The target was UPF0147 protein GACE_1992, from Archaea: MNEVLETLDRIIHDDSVPRNVRKTAGEIKEDLLAGGDISLKAASAISILEDLSADPNLPMHVRTMIWNLVSNLERLTVQ

The starting binder was an antibody Fv: VH: QITLKESGPTLVKPTQTLTLTCTFSGFSLNIAKVVVSWIRQPPGKALEWLALITRNGNTFNNPSLKSRLTVTKDTSKNQVVLTMTNMDPVDTATYYCARIDGIPAFDYWGQGTLVTVSS VL: DIQMTQSPSSLSTSVGDRVTITCRASQGISYYLAWYQQKPGKAPKLLIYEASSLQSGVASRFSGSGSGTDFTFTISSLQPEDVATYFCQQGWGSPLTFGQGTKLEIK

Predicted starting complex, target first:
Amino acid sequence: MNEVLETLDRIIHDDSVPRNVRKTAGEIKEDLLAGGDISLKAASAISILEDLSADPNLPMHVRTMIWNLVSNLERLTVQ
Amino acid sequence: QITLKESGPTLVKPTQTLTLTCTFSGFSLNIAKVVVSWIRQPPGKALEWLALITRNGNTFNNPSLKSRLTVTKDTSKNQVVLTMTNMDPVDTATYYCARIDGIPAFDYWGQGTLVTVSS
Amino acid sequence: DIQMTQSPSSLSTSVGDRVTITCRASQGISYYLAWYQQKPGKAPKLLIYEASSLQSGVASRFSGSGSGTDFTFTISSLQPEDVATYFCQQGWGSPLTFGQGTKLEIK
């Protein structure tokens, strides 16, 4: 969990990251902090992020941030 | 210890299609969770990024090579395959496969394989 | 495409000397800059990522600095085993691009 939240914060506060990506990261962070079924929320976040990372116009460093975040979220989907 | 190894022909004729295979070996590496890139280096020249294949199989190619490149992943064999069509003598280079892991840089590289394109 | 220009193209210096190599990007790349060492007949080895972060297992005499367009790679005290070509690589945009390299020799 801490690693996921740290990665989300890096994305949210990096002005080199496109605004739509920063907004999505913020929404995921709020959803995860609201409690409930974390495994289900992580699975939903992975789906959103994989779609986002497929955008051909995304800067490469942003793609690698998203890939790293997905990897960390996958640990939360394992019970 | 993780190792990457490129394999394929070392000599091709102009216009032929090159097929190179990157095989991952070592400790329990799940290639389905790895981003793999192909990079080449013509003799005495700078490295040129060719393409990558993402964890879920999406591909991103260097636009300078247009549609000449196809990258595929065979997770059952721990392999990534590069196909490059219409080879030309200017494509003579050492070809590497390399890993991206969370940063836009290459932390593990194969040993490289020299591919010579000549008649 | 983002062009990476290294300076100098070659450098000859003595064991124990401080070595400085610069890399300039044709546009701002923030801190998304890596440095590699390549010895003849070998693959590149990652030394520095994100401009200044030392890769695991890399000697502390290697360091990097800079952001935006201007970056510096430093070897604080040159060792005989550091004879190699050094490359920068930008990770900001696609395609990923590399500098032409700096050949480092001891004399």

The site was mostly helical. Target M60 lay against heavy-chain W49 and L52 and light-chain L96, while target H61 hydrogen-bonded to the backbone of light-chain G91 and W92. Heavy-chain V35, L52, T54 and I100 surrounded target W67, and heavy-chain K33 and R55 formed salt bridges with target E74. Numbering is sequential along each chain. All structures and effects were computed rather than measured, with each effect resting on a model's assessment of the predicted interface.

## Design 1

Heavy-chain T54I/light-chain Y31N scored far above the start and became the working design. In CDR-H2, isoleucine kept threonine's contact with target W67, plausibly offering the indole a more hydrophobic partner. Light-chain position 31 made no steady contact before or after. Heavy-chain A32 gained contacts with target V70 and S71, and heavy-chain K33 with N68. Neither swap could be credited separately.

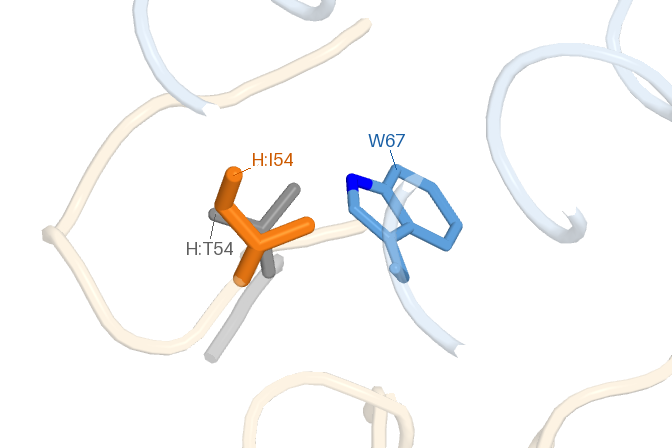
Heavy-chain T54I beside target W67, with the old side chain gray, the new one orange and the target blue. Dashes in these pictures mark polar contacts in a single prediction; some don't hold up in repeat predictions, and the text doesn't count them.

## Design 2

Heavy-chain K33S scored about level with the working design and was not kept. This CDR-H1 lysine had rested against target N68 and S71, with a backbone hydrogen bond to S71, whereas serine only grazed the helix. The long, charged side chain therefore seemed dispensable.

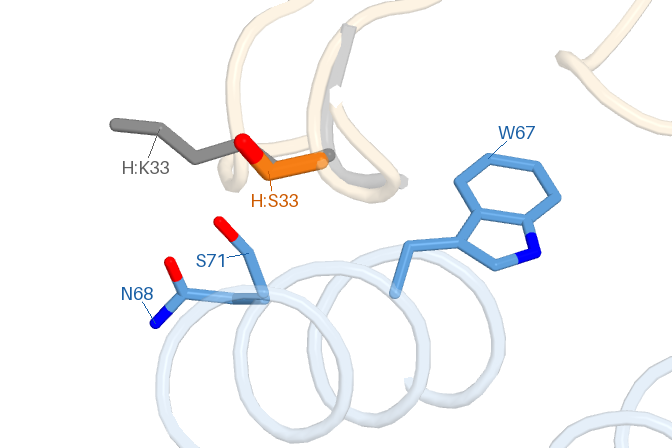
Heavy-chain K33S with target W67, N68 and S71.

## Design 3

Heavy-chain G102D/light-chain S94I came out far behind in the prediction. Both original residues had only brushed the target. The CDR-H3 aspartate now engaged target T64 and N68, and the CDR-L3 isoleucine met M60 and R63. However, heavy-chain W49 left M60, and light-chain W92 lost its hydrogen bonds to H61, suggesting that added bulk displaced better contacts.

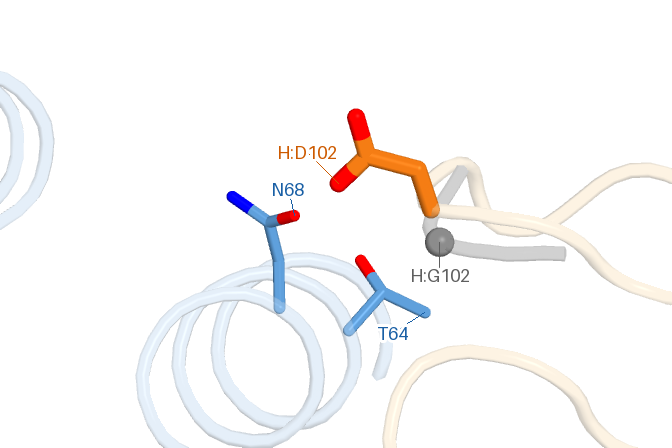
Heavy-chain G102D with target T64 and N68.

## Design 4

The predicted effect of heavy-chain I100P was strongly negative. Isoleucine had lightly touched target T64, and proline made no steady contact. Despite some gains in CDR-H2, heavy-chain A32, K33 and L52 lost packing against target V70, N68 and M60, respectively. Proline's constrained backbone may have reshaped CDR-H3 and shifted its neighbors.

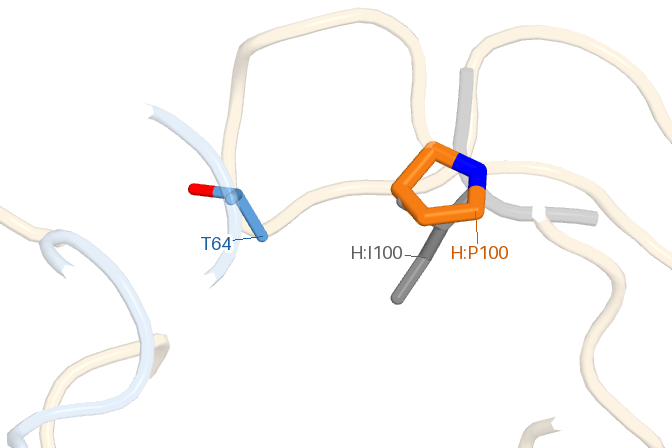
Heavy-chain I100P near target T64.

## Design 5

Heavy-chain A32V/K33R scored below the working design. Both CDR-H1 positions kept their contacts, while valine also reached target W67 and arginine added a hydrogen bond to target N68. The contacts did not explain the decline.

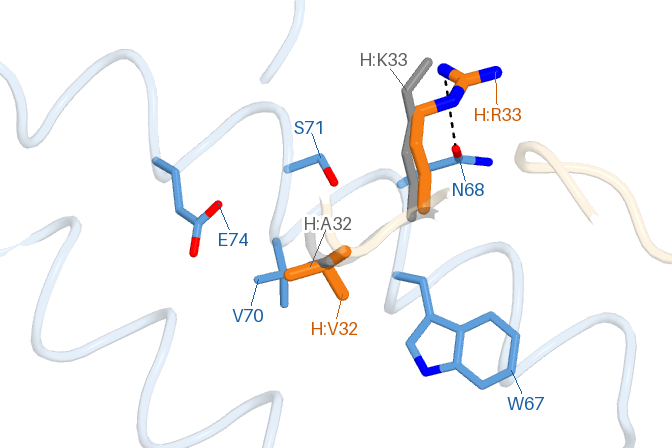
Heavy-chain A32V/K33R with target W67, N68, V70, S71 and E74.

## Design 6

With heavy-chain F60D/light-chain G91K, the prediction fell far behind. In CDR-H2, phenylalanine had lain against target A54 and R63; aspartate gave up A54 and formed a salt bridge with R63. Lysine kept glycine's backbone bond to target H61 and reached M60, but heavy-chain P104 lost H61 and CDR-H1 loosened. Lost aromatic packing or crowding in CDR-L3 could have outweighed the new charge pair.

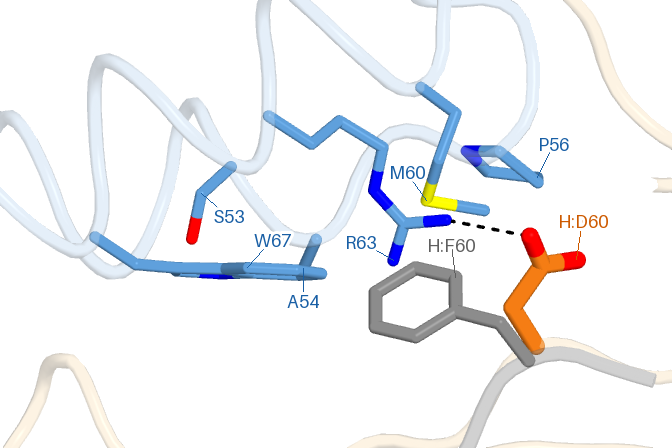
Heavy-chain F60D among target residues including A54, M60, R63 and W67.

## Design 7

Heavy-chain P104L had a large negative predicted effect. The CDR-H3 proline had sat against target H61 and T64, whereas leucine met M60 and T64. Backbone hydrogen bonds from light-chain G91 to target H61 and from heavy-chain A32 to target S71 disappeared. The compact, rigid ring probably helped seat H61 against CDR-L3.

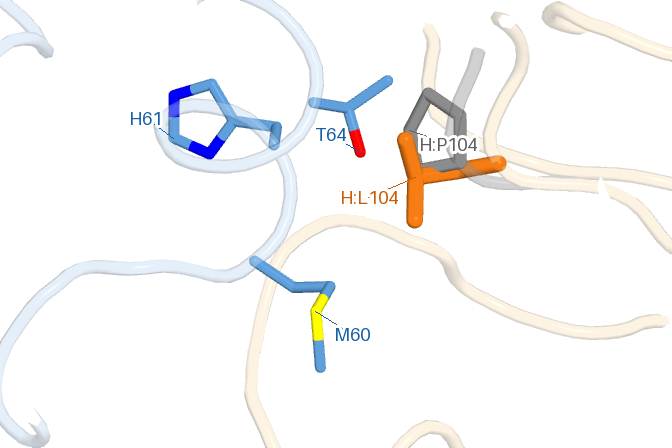
Heavy-chain P104L with target M60, H61 and T64.

## Design 8

Heavy-chain G102T/light-chain W92Y scored far below the working design. Unlike glycine, threonine hydrogen-bonded to target T64 and N68. Tyrosine traded tryptophan's contact with target S16 for P59 and lost the hydrogen bonds to H61. CDR-H1 also shed contacts with target N68, V70 and S71. This pairing alone could not assign the cost to either swap.

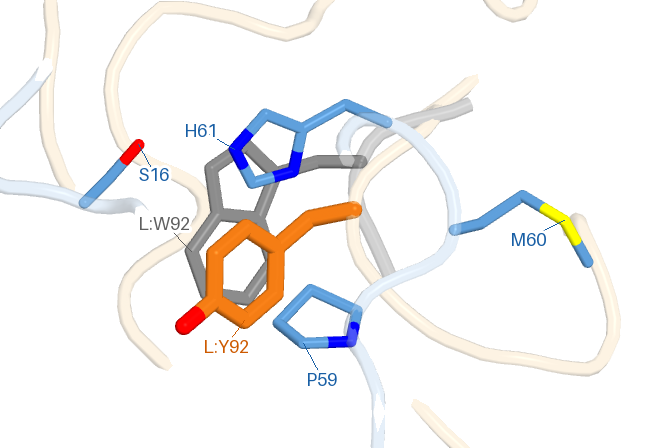
Light-chain W92Y with target S16, P59, M60 and H61.

## Design 9

Heavy-chain K33G finished far behind in the prediction. Lysine's contacts with target N68 and S71 dwindled to a light touch, but serine had given up the same contacts without penalty. The likelier cause was glycine's flexibility, which may have unsettled CDR-H1.

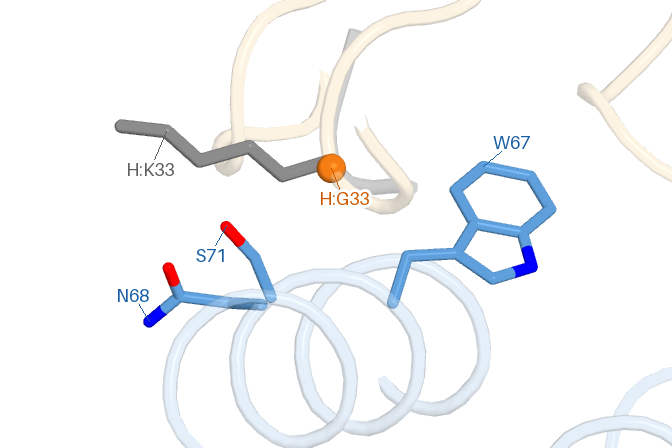
Heavy-chain K33G with target W67, N68 and S71.

## Design 10

For light-chain S94L, the predicted effect was negative. Serine had skimmed target L58 and M60, and leucine pressed against M60. Meanwhile heavy-chain W49 lost M60, as in design 3, and heavy-chain L52 lost target W67. A larger residue here apparently competed for an already covered methionine.

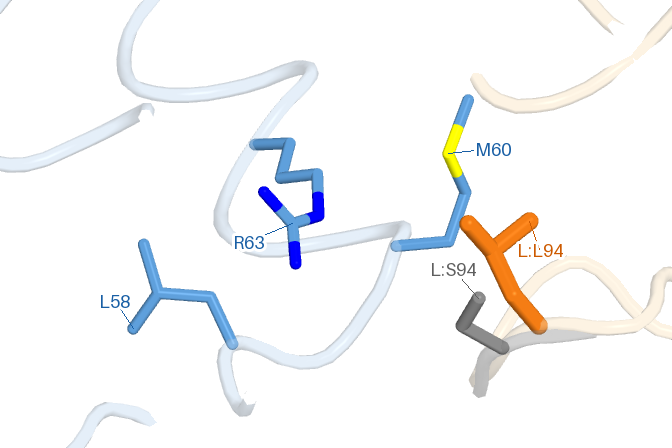
Light-chain S94L with target L58, M60 and R63.

## Design 11

Heavy-chain K33M/light-chain G91F scored far below the working design. Methionine preserved lysine's packing against target N68 and S71, but not its backbone hydrogen bond. Phenylalanine added packing against target M60 and H61, while H61 lost its contact with heavy-chain P104 and its backbone pairing with light-chain W92. The resemblance to design 6 suggested crowding at light-chain position 91, although neither design isolated it.

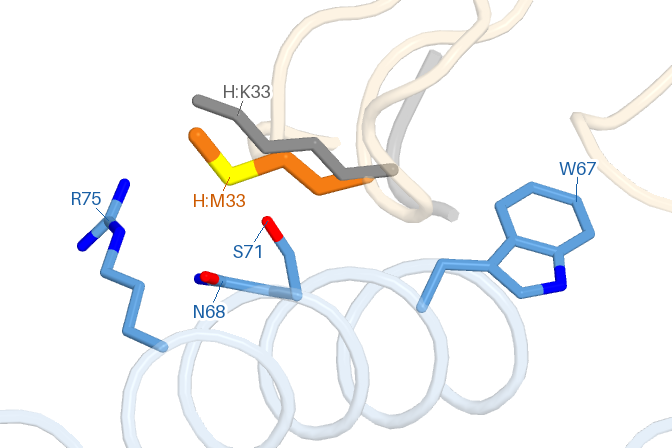
Heavy-chain K33M with target W67, N68, S71 and R75.

## Design 12

Heavy-chain N56Y/light-chain G91K came out far behind in the prediction. Beforehand, the CDR-H2 asparagine had no steady contact, and the glycine bonded to the backbone of target H61. The new complex was modelled too uncertainly for its contacts to be interpreted.

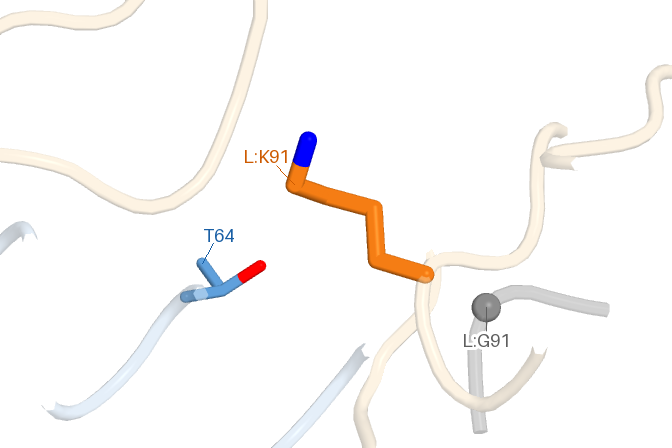
Light-chain G91K with target T64.

## Design 13

The predicted effect of light-chain L96I was about neutral, and leucine was retained. Both isomers lay against target M60, suggesting that this hydrophobic CDR-L3 contact tolerated a change in branching.

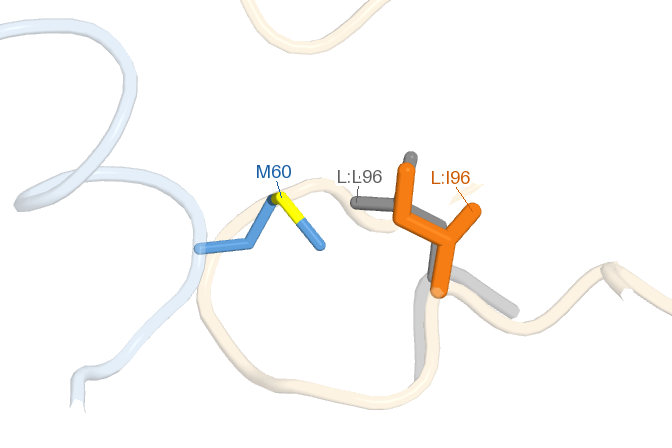
Light-chain L96I beside target M60.

## Design 14

Heavy-chain I103Y/light-chain Y32Q scored below the working design. In CDR-H3, isoleucine had grazed target T64, whereas tyrosine reached target R10. In CDR-L1, glutamine maintained the contact with target H61, though without an aromatic ring. Gains elsewhere apparently failed to offset lost CDR-H1 contacts with target N68, V70 and S71.

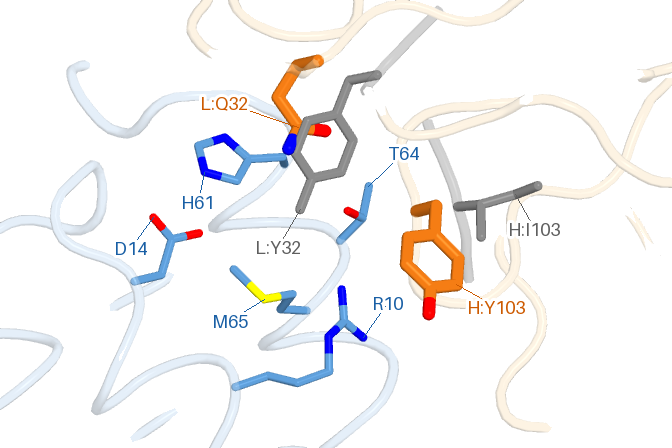
Heavy-chain I103Y/light-chain Y32Q with target R10, D14, H61, T64 and M65.

## Design 15

Light-chain W92Y alone came out ahead in the prediction and joined the working design. Tyrosine preserved tryptophan's packing against target S16 and H61 and its backbone hydrogen bonds with M60 and H61, so the contacts did not explain the gain. The result implied that the penalty in design 8 arose from heavy-chain G102T or from the combination.

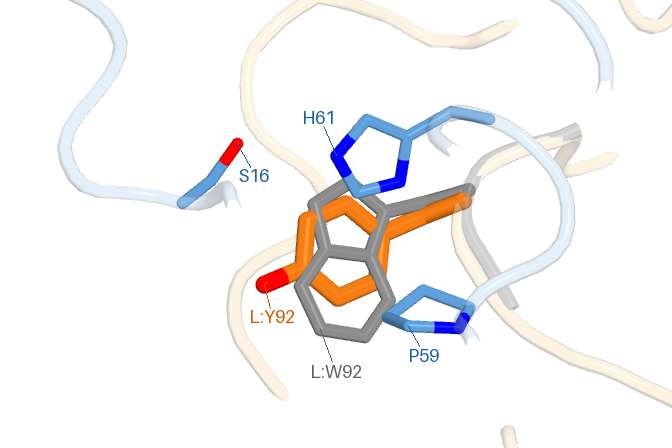
Light-chain W92Y with target S16, P59 and H61.

## Final design and target preferences

The best design carried heavy-chain T54I and light-chain Y31N/W92Y, and scored far above the start with a confidently predicted interface: VH: QITLKESGPTLVKPTQTLTLTCTFSGFSLNIAKVVVSWIRQPPGKALEWLALIIRNGNTFNNPSLKSRLTVTKDTSKNQVVLTMTNMDPVDTATYYCARIDGIPAFDYWGQGTLVTVSS VL: DIQMTQSPSSLSTSVGDRVTITCRASQGISNYLAWYQQKPGKAPKLLIYEASSLQSGVASRFSGSGSGTDFTFTISSLQPEDVATYFCQQGYGSPLTFGQGTKLEIK

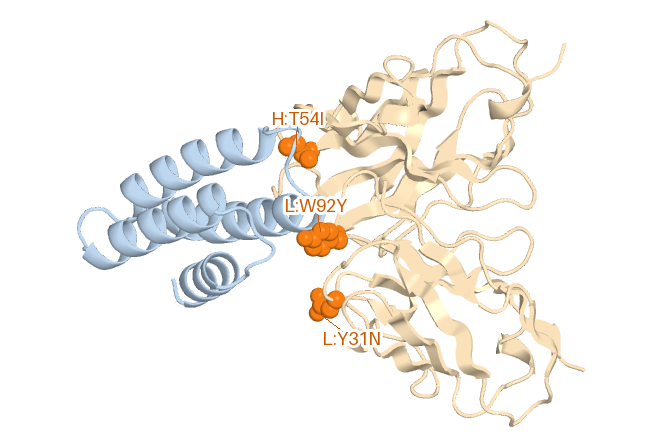
The final complex, with the target pale blue, the binder pale orange and side chains differing from the start as orange spheres.

The predictions favored hydrophobic cover for target M60, from heavy-chain W49 and L52 and light-chain leucine or isoleucine at 96, and for target W67, from heavy-chain V35, L52 and I54. Target H61 was best held by the CDR-L3 backbone, heavy-chain P104 and light-chain Y32 and Y92, with tyrosine preferred to tryptophan at 92. Around this core, heavy-chain A32 and K33 met target N68, V70 and S71, heavy-chain F60 lay against R63, and positively charged heavy-chain R55 paired with E50 and E74.

The predictions disfavored swaps likely to alter loop shape, namely heavy-chain K33G, I100P and P104L, as well as added bulk at light-chain S94. Designs replacing light-chain G91 or heavy-chain G102 also fell far behind, although each carried a second swap. Overall, they favored keeping those positions small and preserving the existing packing and backbone hydrogen bonds over adding new contacts.